Changing an antibody Fv against a Nocardia phosphopantetheine-binding protein

The target is a phosphopantetheine-binding protein from Nocardia: MSERSLSGTAAETIVREALRGFADEAQIRGIEPDEPIREILELDSIDYLTFVERVSAALGERIDEEQYPPVATIRSWTQLVGEMGGGPGDQAPADGDR

The starting Fv, numbered sequentially along each chain: VH: QVQLQESGPGLVKPSETLSLTCTVSGGSSPDDVELLGWIRQPPGKGLEWIGSIFNGRRTFYNPSLKSRVTISVDTSKNQFSLKMNSMTAADTAVYYCARETFFYYFSDSERRKELKSYWGQGTLVTVSS VL: QSALTQPPSVSGAPGQRVAISCTGSSANIGAGDSVHWYQQLPRTAPKLLIYGNSNRASGVPDRFSGSQSGTSASLVITGLQPEDEADYFCQSAEFIDQNTVFGTGTKVTVL

Nothing here was measured; every structure and every effect on binding is a model's prediction.

Under VH N55→L and VH R57→M, predicted affinity for the target goes down. In the starting design, our baseline, these CDR-H2 residues face target E53: N55 grazes it and R57 forms a salt bridge with it. The mutant docks differently, with the leucine against target L6 and the methionine against target L59. Two new hydrophobic side chains may favor another patch, though their effects cannot be separated.

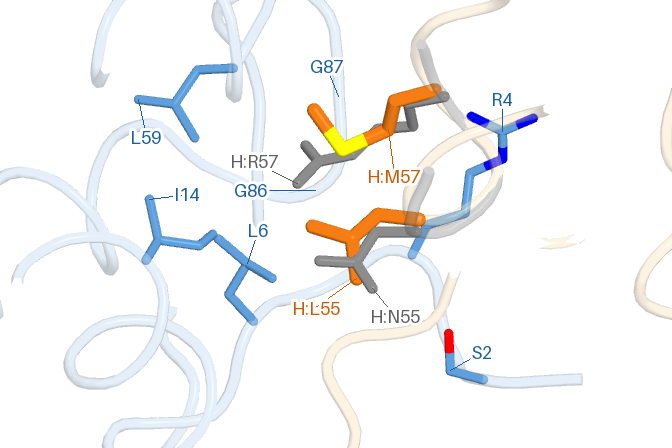
VH N55→L and R57→M near target L6 and L59, with the old binder laid onto the new pose; old side chains are gray, new ones orange and target residues blue. Dashes in these pictures mark polar contacts in a single prediction; the text counts only contacts that most of the models share.

The next mutant carries VH R57→I alone, and the prediction is essentially no change from the baseline. The salt bridge goes, but isoleucine rests against target E53 and makes a backbone hydrogen bond to target R62. The charge seems dispensable when other contacts replace it. The baseline keeps its arginine.

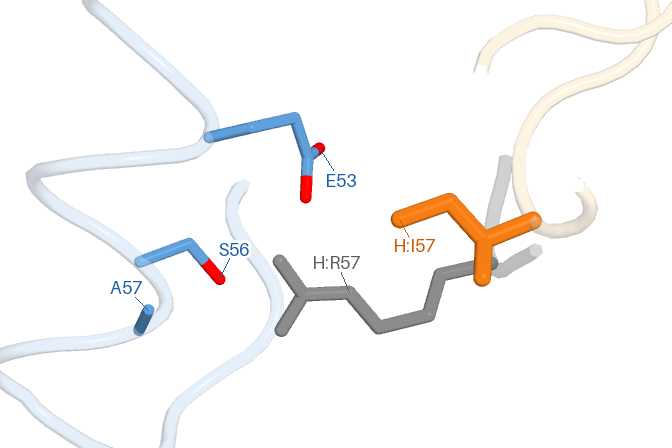
VH R57→I beside target E53, S56 and A57.

Against the baseline, VH F60→Y with VL Q98→M is predicted to make a poorer binder. VH F60, in CDR-H2, lies against target L49 and E65; tyrosine keeps only L49. VL position 98, in CDR-L3, has no stable contact before or after. The added hydroxyl may fit badly, though the methionine could also matter, and a new contact between VH F106 and target D24 does not compensate.

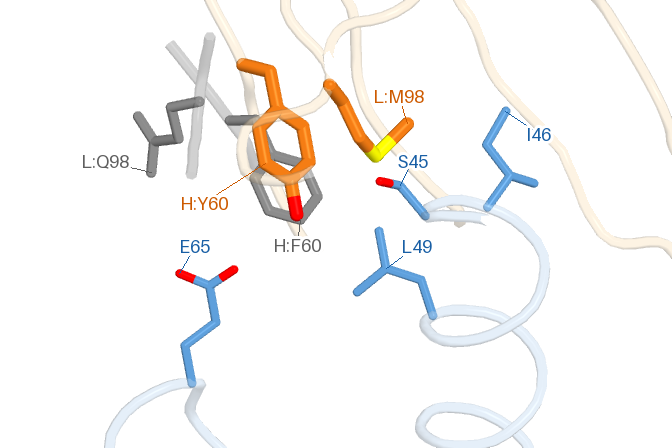
VH F60→Y and VL Q98→M with target S45, I46, L49 and E65.

The mutant with VH Y104→V and VL A93→L shows no real gain or loss in predicted binding. In CDR-H3, valine preserves the tyrosine's packing on target F22 but cannot hydrogen-bond to target D47. In CDR-L3, leucine keeps the backbone hydrogen bond to target S45 and also reaches target I46. VH D32 gains a salt bridge with target R54, so losses and gains may cancel. Neither change is kept.

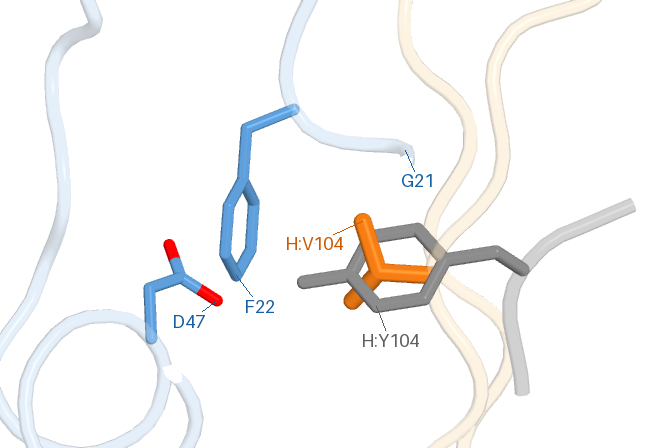
VH Y104→V near target G21, F22 and D47.

In the presence of VH K113→R and VL I96→F, modelled binding appears unaffected. Arginine retains the lysine's salt bridges from CDR-H3 to target D44 and D47, as expected of another long, positive side chain. VL I96 sits against target S45, Y48, L49 and Y68, while phenylalanine finds no lasting contact. That packing may be worth less than it looks. The baseline stands.

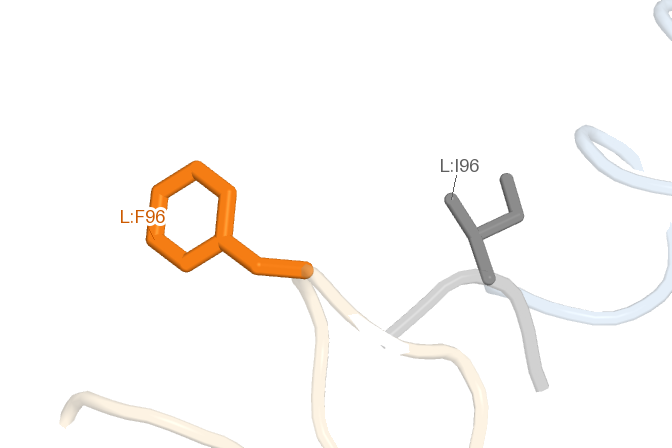
VH K113→R is not the view here, which shows VL I96→F with the old binder laid onto the new pose and no target residue close enough to draw.

Introduced into the binder, VL A93→D leaves predicted affinity about the same and is not retained. The backbone hydrogen bond to target S45 disappears, and aspartate only brushes target S45 and I46. That bond does not seem essential.

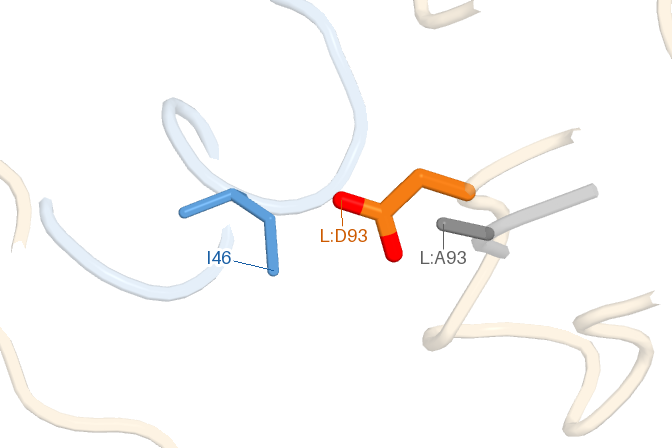
VL A93→D beside target I46.

Under VH N55→V and VH R111→Y, predicted affinity falls sharply. The baseline has N55 at the edge of target E53 and R111, in CDR-H3, against target G21 and F22. The mutant has no reliable docking, so there are no new contacts to explain the loss. Both mutants with a hydrophobic residue at VH 55 have fared badly, but each carries a second change.

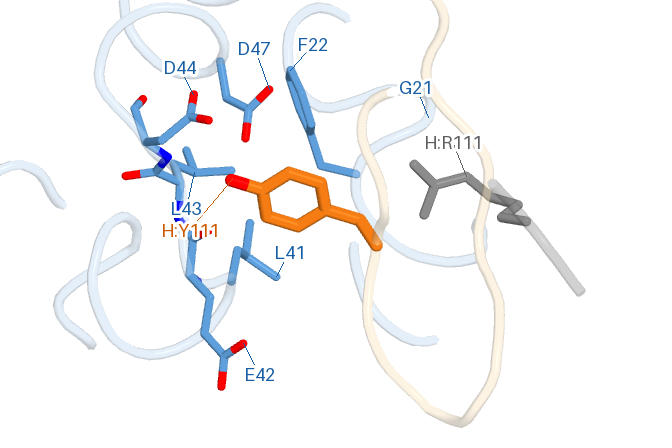
VH R111→Y, laid onto the baseline pose, near target G21, F22, E42 and D47.

For VH F54→I with VH R111→F, the model finds little difference from the baseline, which stays. The F54 ring in CDR-H2 covers target I46, L49, T50 and E53, whereas isoleucine only skims L49. Phenylalanine at VH 111 keeps the packing on target G21 and F22, suggesting that this contact needs no charge. VH D32 again pairs with target R54, which may offset the lost ring.

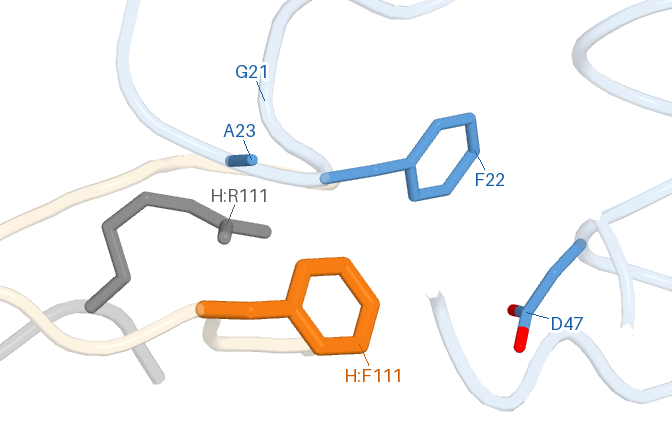
VH R111→F near target G21, F22, A23 and D47.

Together, VH R111→N and VH K113→Y are predicted to make a much poorer binder. The model cannot place this mutant with confidence. Both changes remove positive charge from CDR-H3, and tyrosine cannot reproduce the lysine's salt bridges to target D44 and D47. Since VH 111 has already tolerated a neutral residue, position 113 is the likelier cause, though it is not isolated.

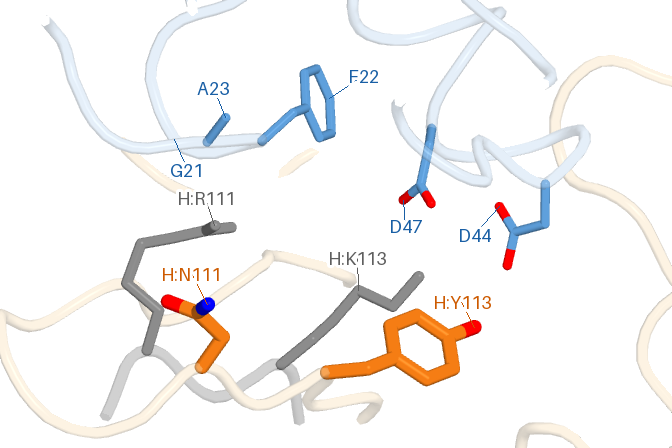
VH R111→N and K113→Y, laid onto the baseline pose, near target F22, D44 and D47.

The mutant with VH R111→T and VL F95→I is dropped, as it is predicted to bind far worse. The original side chains rest on separate nonpolar spots, R111 on target G21 and F22, and F95, in CDR-L3, on target I46. Shorter, branched replacements might not reach either, but no dependable pose emerges to show this.

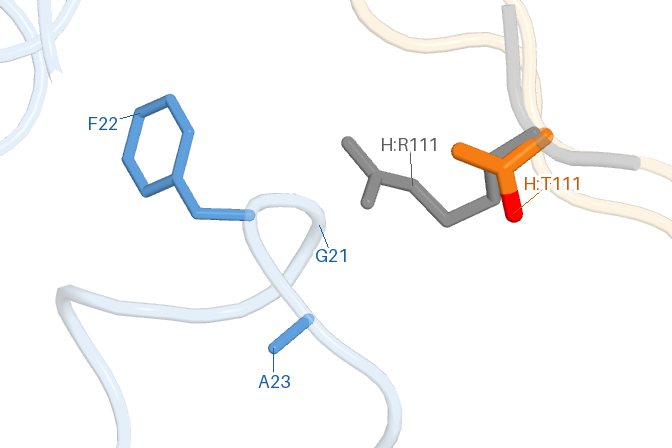
VH R111→T, laid onto the baseline pose, near target G21, F22 and A23.

In the presence of VL F95→R alone, predicted binding appears greatly diminished. The docking again becomes uncertain, and this time one change is responsible. A charged, flexible side chain is probably a poor substitute for a ring against target I46. This also makes VL F95 a plausible source of the previous loss.

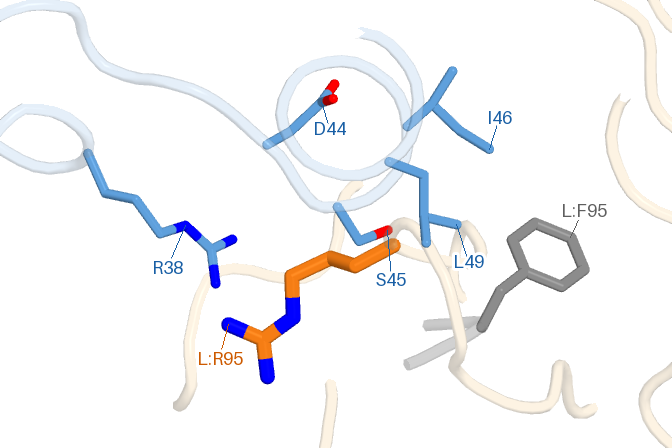
VL F95→R, laid onto the baseline pose, near target R38, S45, I46 and L49.

Introduced together, VH R58→T and VL D97→T improve predicted affinity, and this mutant becomes the baseline. R58, in CDR-H2, forms salt bridges with target E53 and E65 and a hydrogen bond to the backbone of target I63, but it also sits near the like charge of target R62. Threonine gives up all of these. VL D97 has no firm contact, and its replacement just reaches target E65.

The interface also rearranges. VH Y104 gains a hydrogen bond to target T50, and VL D33, in CDR-L1, engages target R38 and the backbone of target S45. VL F95 leaves target I46, and VL I96 leaves target S45 and Y48. Relief of charge repulsion could contribute through either change, so neither gets sole credit. Notice that a residue with salt bridges can still be worth replacing.

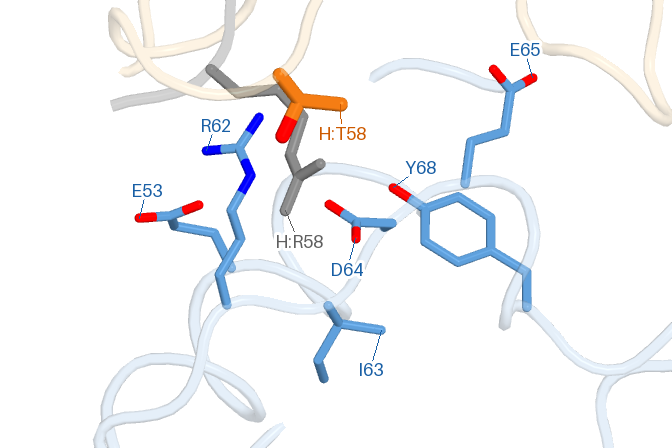
VH R58→T near target E53, R62, I63 and E65.

Under VH F54→L and VH F60→Y, predicted affinity goes down from the new baseline. Both CDR-H2 positions now touch only target L49: leucine loses target I46, T50 and E53, and tyrosine again loses target E65. The recently gained links from VH Y104 to target T50 and from VL D33 to target R38 also vanish. The two phenylalanines may help seat the rest of the interface.

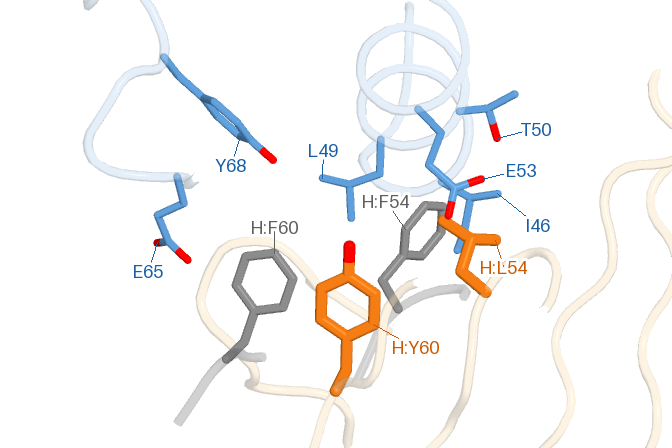
VH F54→L and F60→Y with target I46, L49, T50, E53 and E65.

With VL I96→T, the prediction is an improvement on the baseline, and the change is carried forward. By now the isoleucine only grazes target P70. Threonine makes no consistent contact, and VL S34 loses its packing on target D44, so the contacts do not explain the gain. A polar side chain may simply suit a position that is no longer buried against the target.

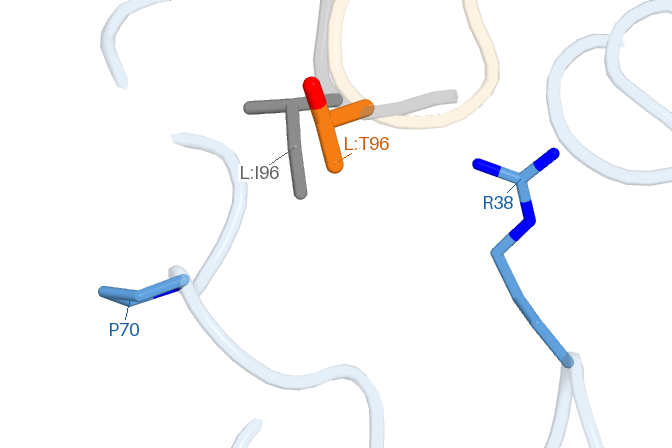
VL I96→T near target R38 and P70.

Against this baseline, VH T58→G is predicted to leave binding about unchanged, so threonine stays. Its slight contacts with target E53 and E65 disappear. VH T59 gains a hydrogen bond to target R62 and VH K66 a salt bridge to target E66, while VL D33 and S34 lose contacts with target D44. VH 58 appears to need little side chain.

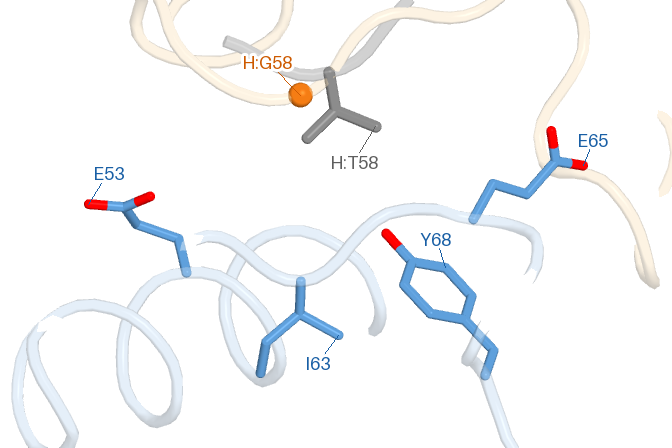
VH T58→G near target E53, I63, E65 and Y68.

The VH F54→L mutant, now with no second change, is predicted to bind far worse and is dropped. Leucine holds target L49 and E53 but loses I46 and T50. VH R57 loses its backbone hydrogen bond to target R62, and new contacts from VH V33, R57 and T59 do not make up for it. A broad, flat ring seems to suit this helical surface in the current arrangement. The need may depend on context, since isoleucine was tolerated here earlier alongside VH R111→F.

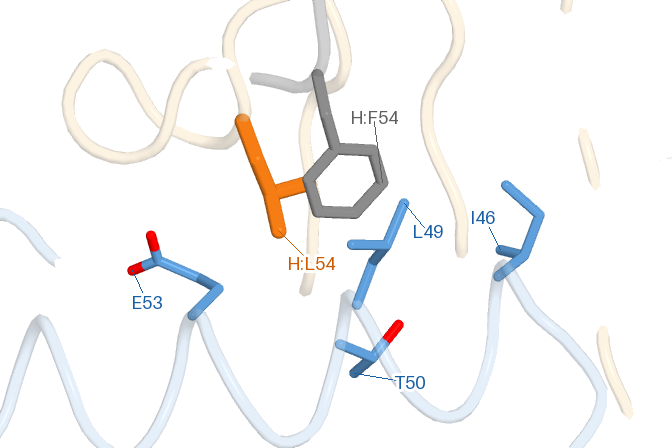
VH F54→L against target I46, L49, T50 and E53.

In the presence of VH F106→G and VH R111→N, predicted binding appears enhanced, and both are kept. Beforehand, F106 lies on target G21 and F22, while R111 touches target F22 and hydrogen-bonds to the backbones of target F22, L41 and E42. Glycine only brushes G21, and asparagine has no regular contact. Their CDR-H3 neighbors cover the site: S107 gains packing on target F22, S109 gains a hydrogen bond to target E42, and R112 makes the kind of backbone bonds R111 did. Smaller residues may let the loop settle differently, but the credit belongs to the pair. R111→N also appeared in a much poorer mutant, so its companions matter.

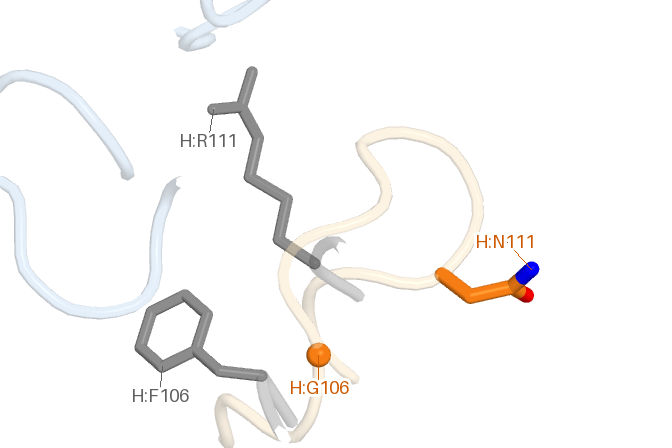
VH F106→G and R111→N, with the old binder laid onto the new pose and no target residue close enough to draw.

This mutant is the best overall, with a confidently modelled interface and far better predicted binding than the start. It carries VH R58→T, F106→G and R111→N, and VL I96→T and D97→T.

Its sequence is: VH: QVQLQESGPGLVKPSETLSLTCTVSGGSSPDDVELLGWIRQPPGKGLEWIGSIFNGRTTFYNPSLKSRVTISVDTSKNQFSLKMNSMTAADTAVYYCARETFFYYGSDSENRKELKSYWGQGTLVTVSS VL: QSALTQPPSVSGAPGQRVAISCTGSSANIGAGDSVHWYQQLPRTAPKLLIYGNSNRASGVPDRFSGSQSGTSASLVITGLQPEDEADYFCQSAEFTTQNTVFGTGTKVTVL

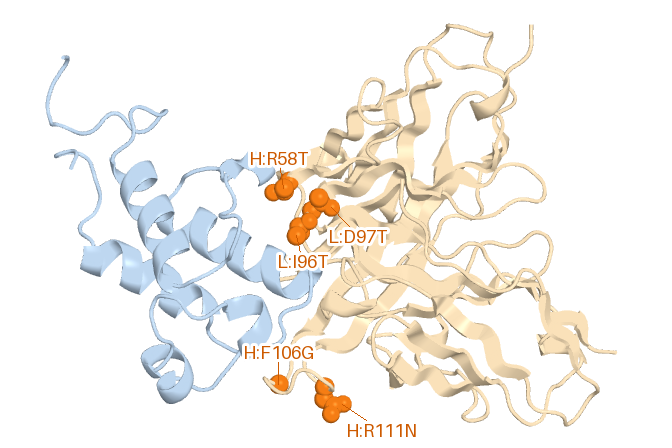
The final complex, with the target pale blue, the binder pale orange and side chains that differ from the start as orange spheres.

The predictions favor aromatic rings along the target's helical face: VH F54 on target L49, T50 and E53, VH F60 on target L49 and E65, and VH F102 on target I46. VH Y104 adds packing on target F22 and hydrogen bonds to target D47 and T50, although valine was tolerated there in an early pair. They also favor positive side chains facing the target's acidic residues: lysine or arginine at VH 113 for D44 and D47, and VH R112 for D47 and the nearby backbone. VH R57 meets target E53, though its charge proved replaceable in the starting design.

Around this core, the predictions favor polar contacts from VH S109 to target E42, VL D33 to target S45 and VL S34 to target D44, with phenylalanine kept at VL 95, now against target R38. Small or polar residues suit VH 58 and VL 96 and, in the combinations tried, VH 106, VH 111 and VL 97. The clearest changes to avoid are leucine at VH 54 and arginine at VL 95. Tyrosine at VH 60 or 113, hydrophobic residues at VH 55 and isoleucine at VL 95 are also suspect, though each was tested only alongside another change.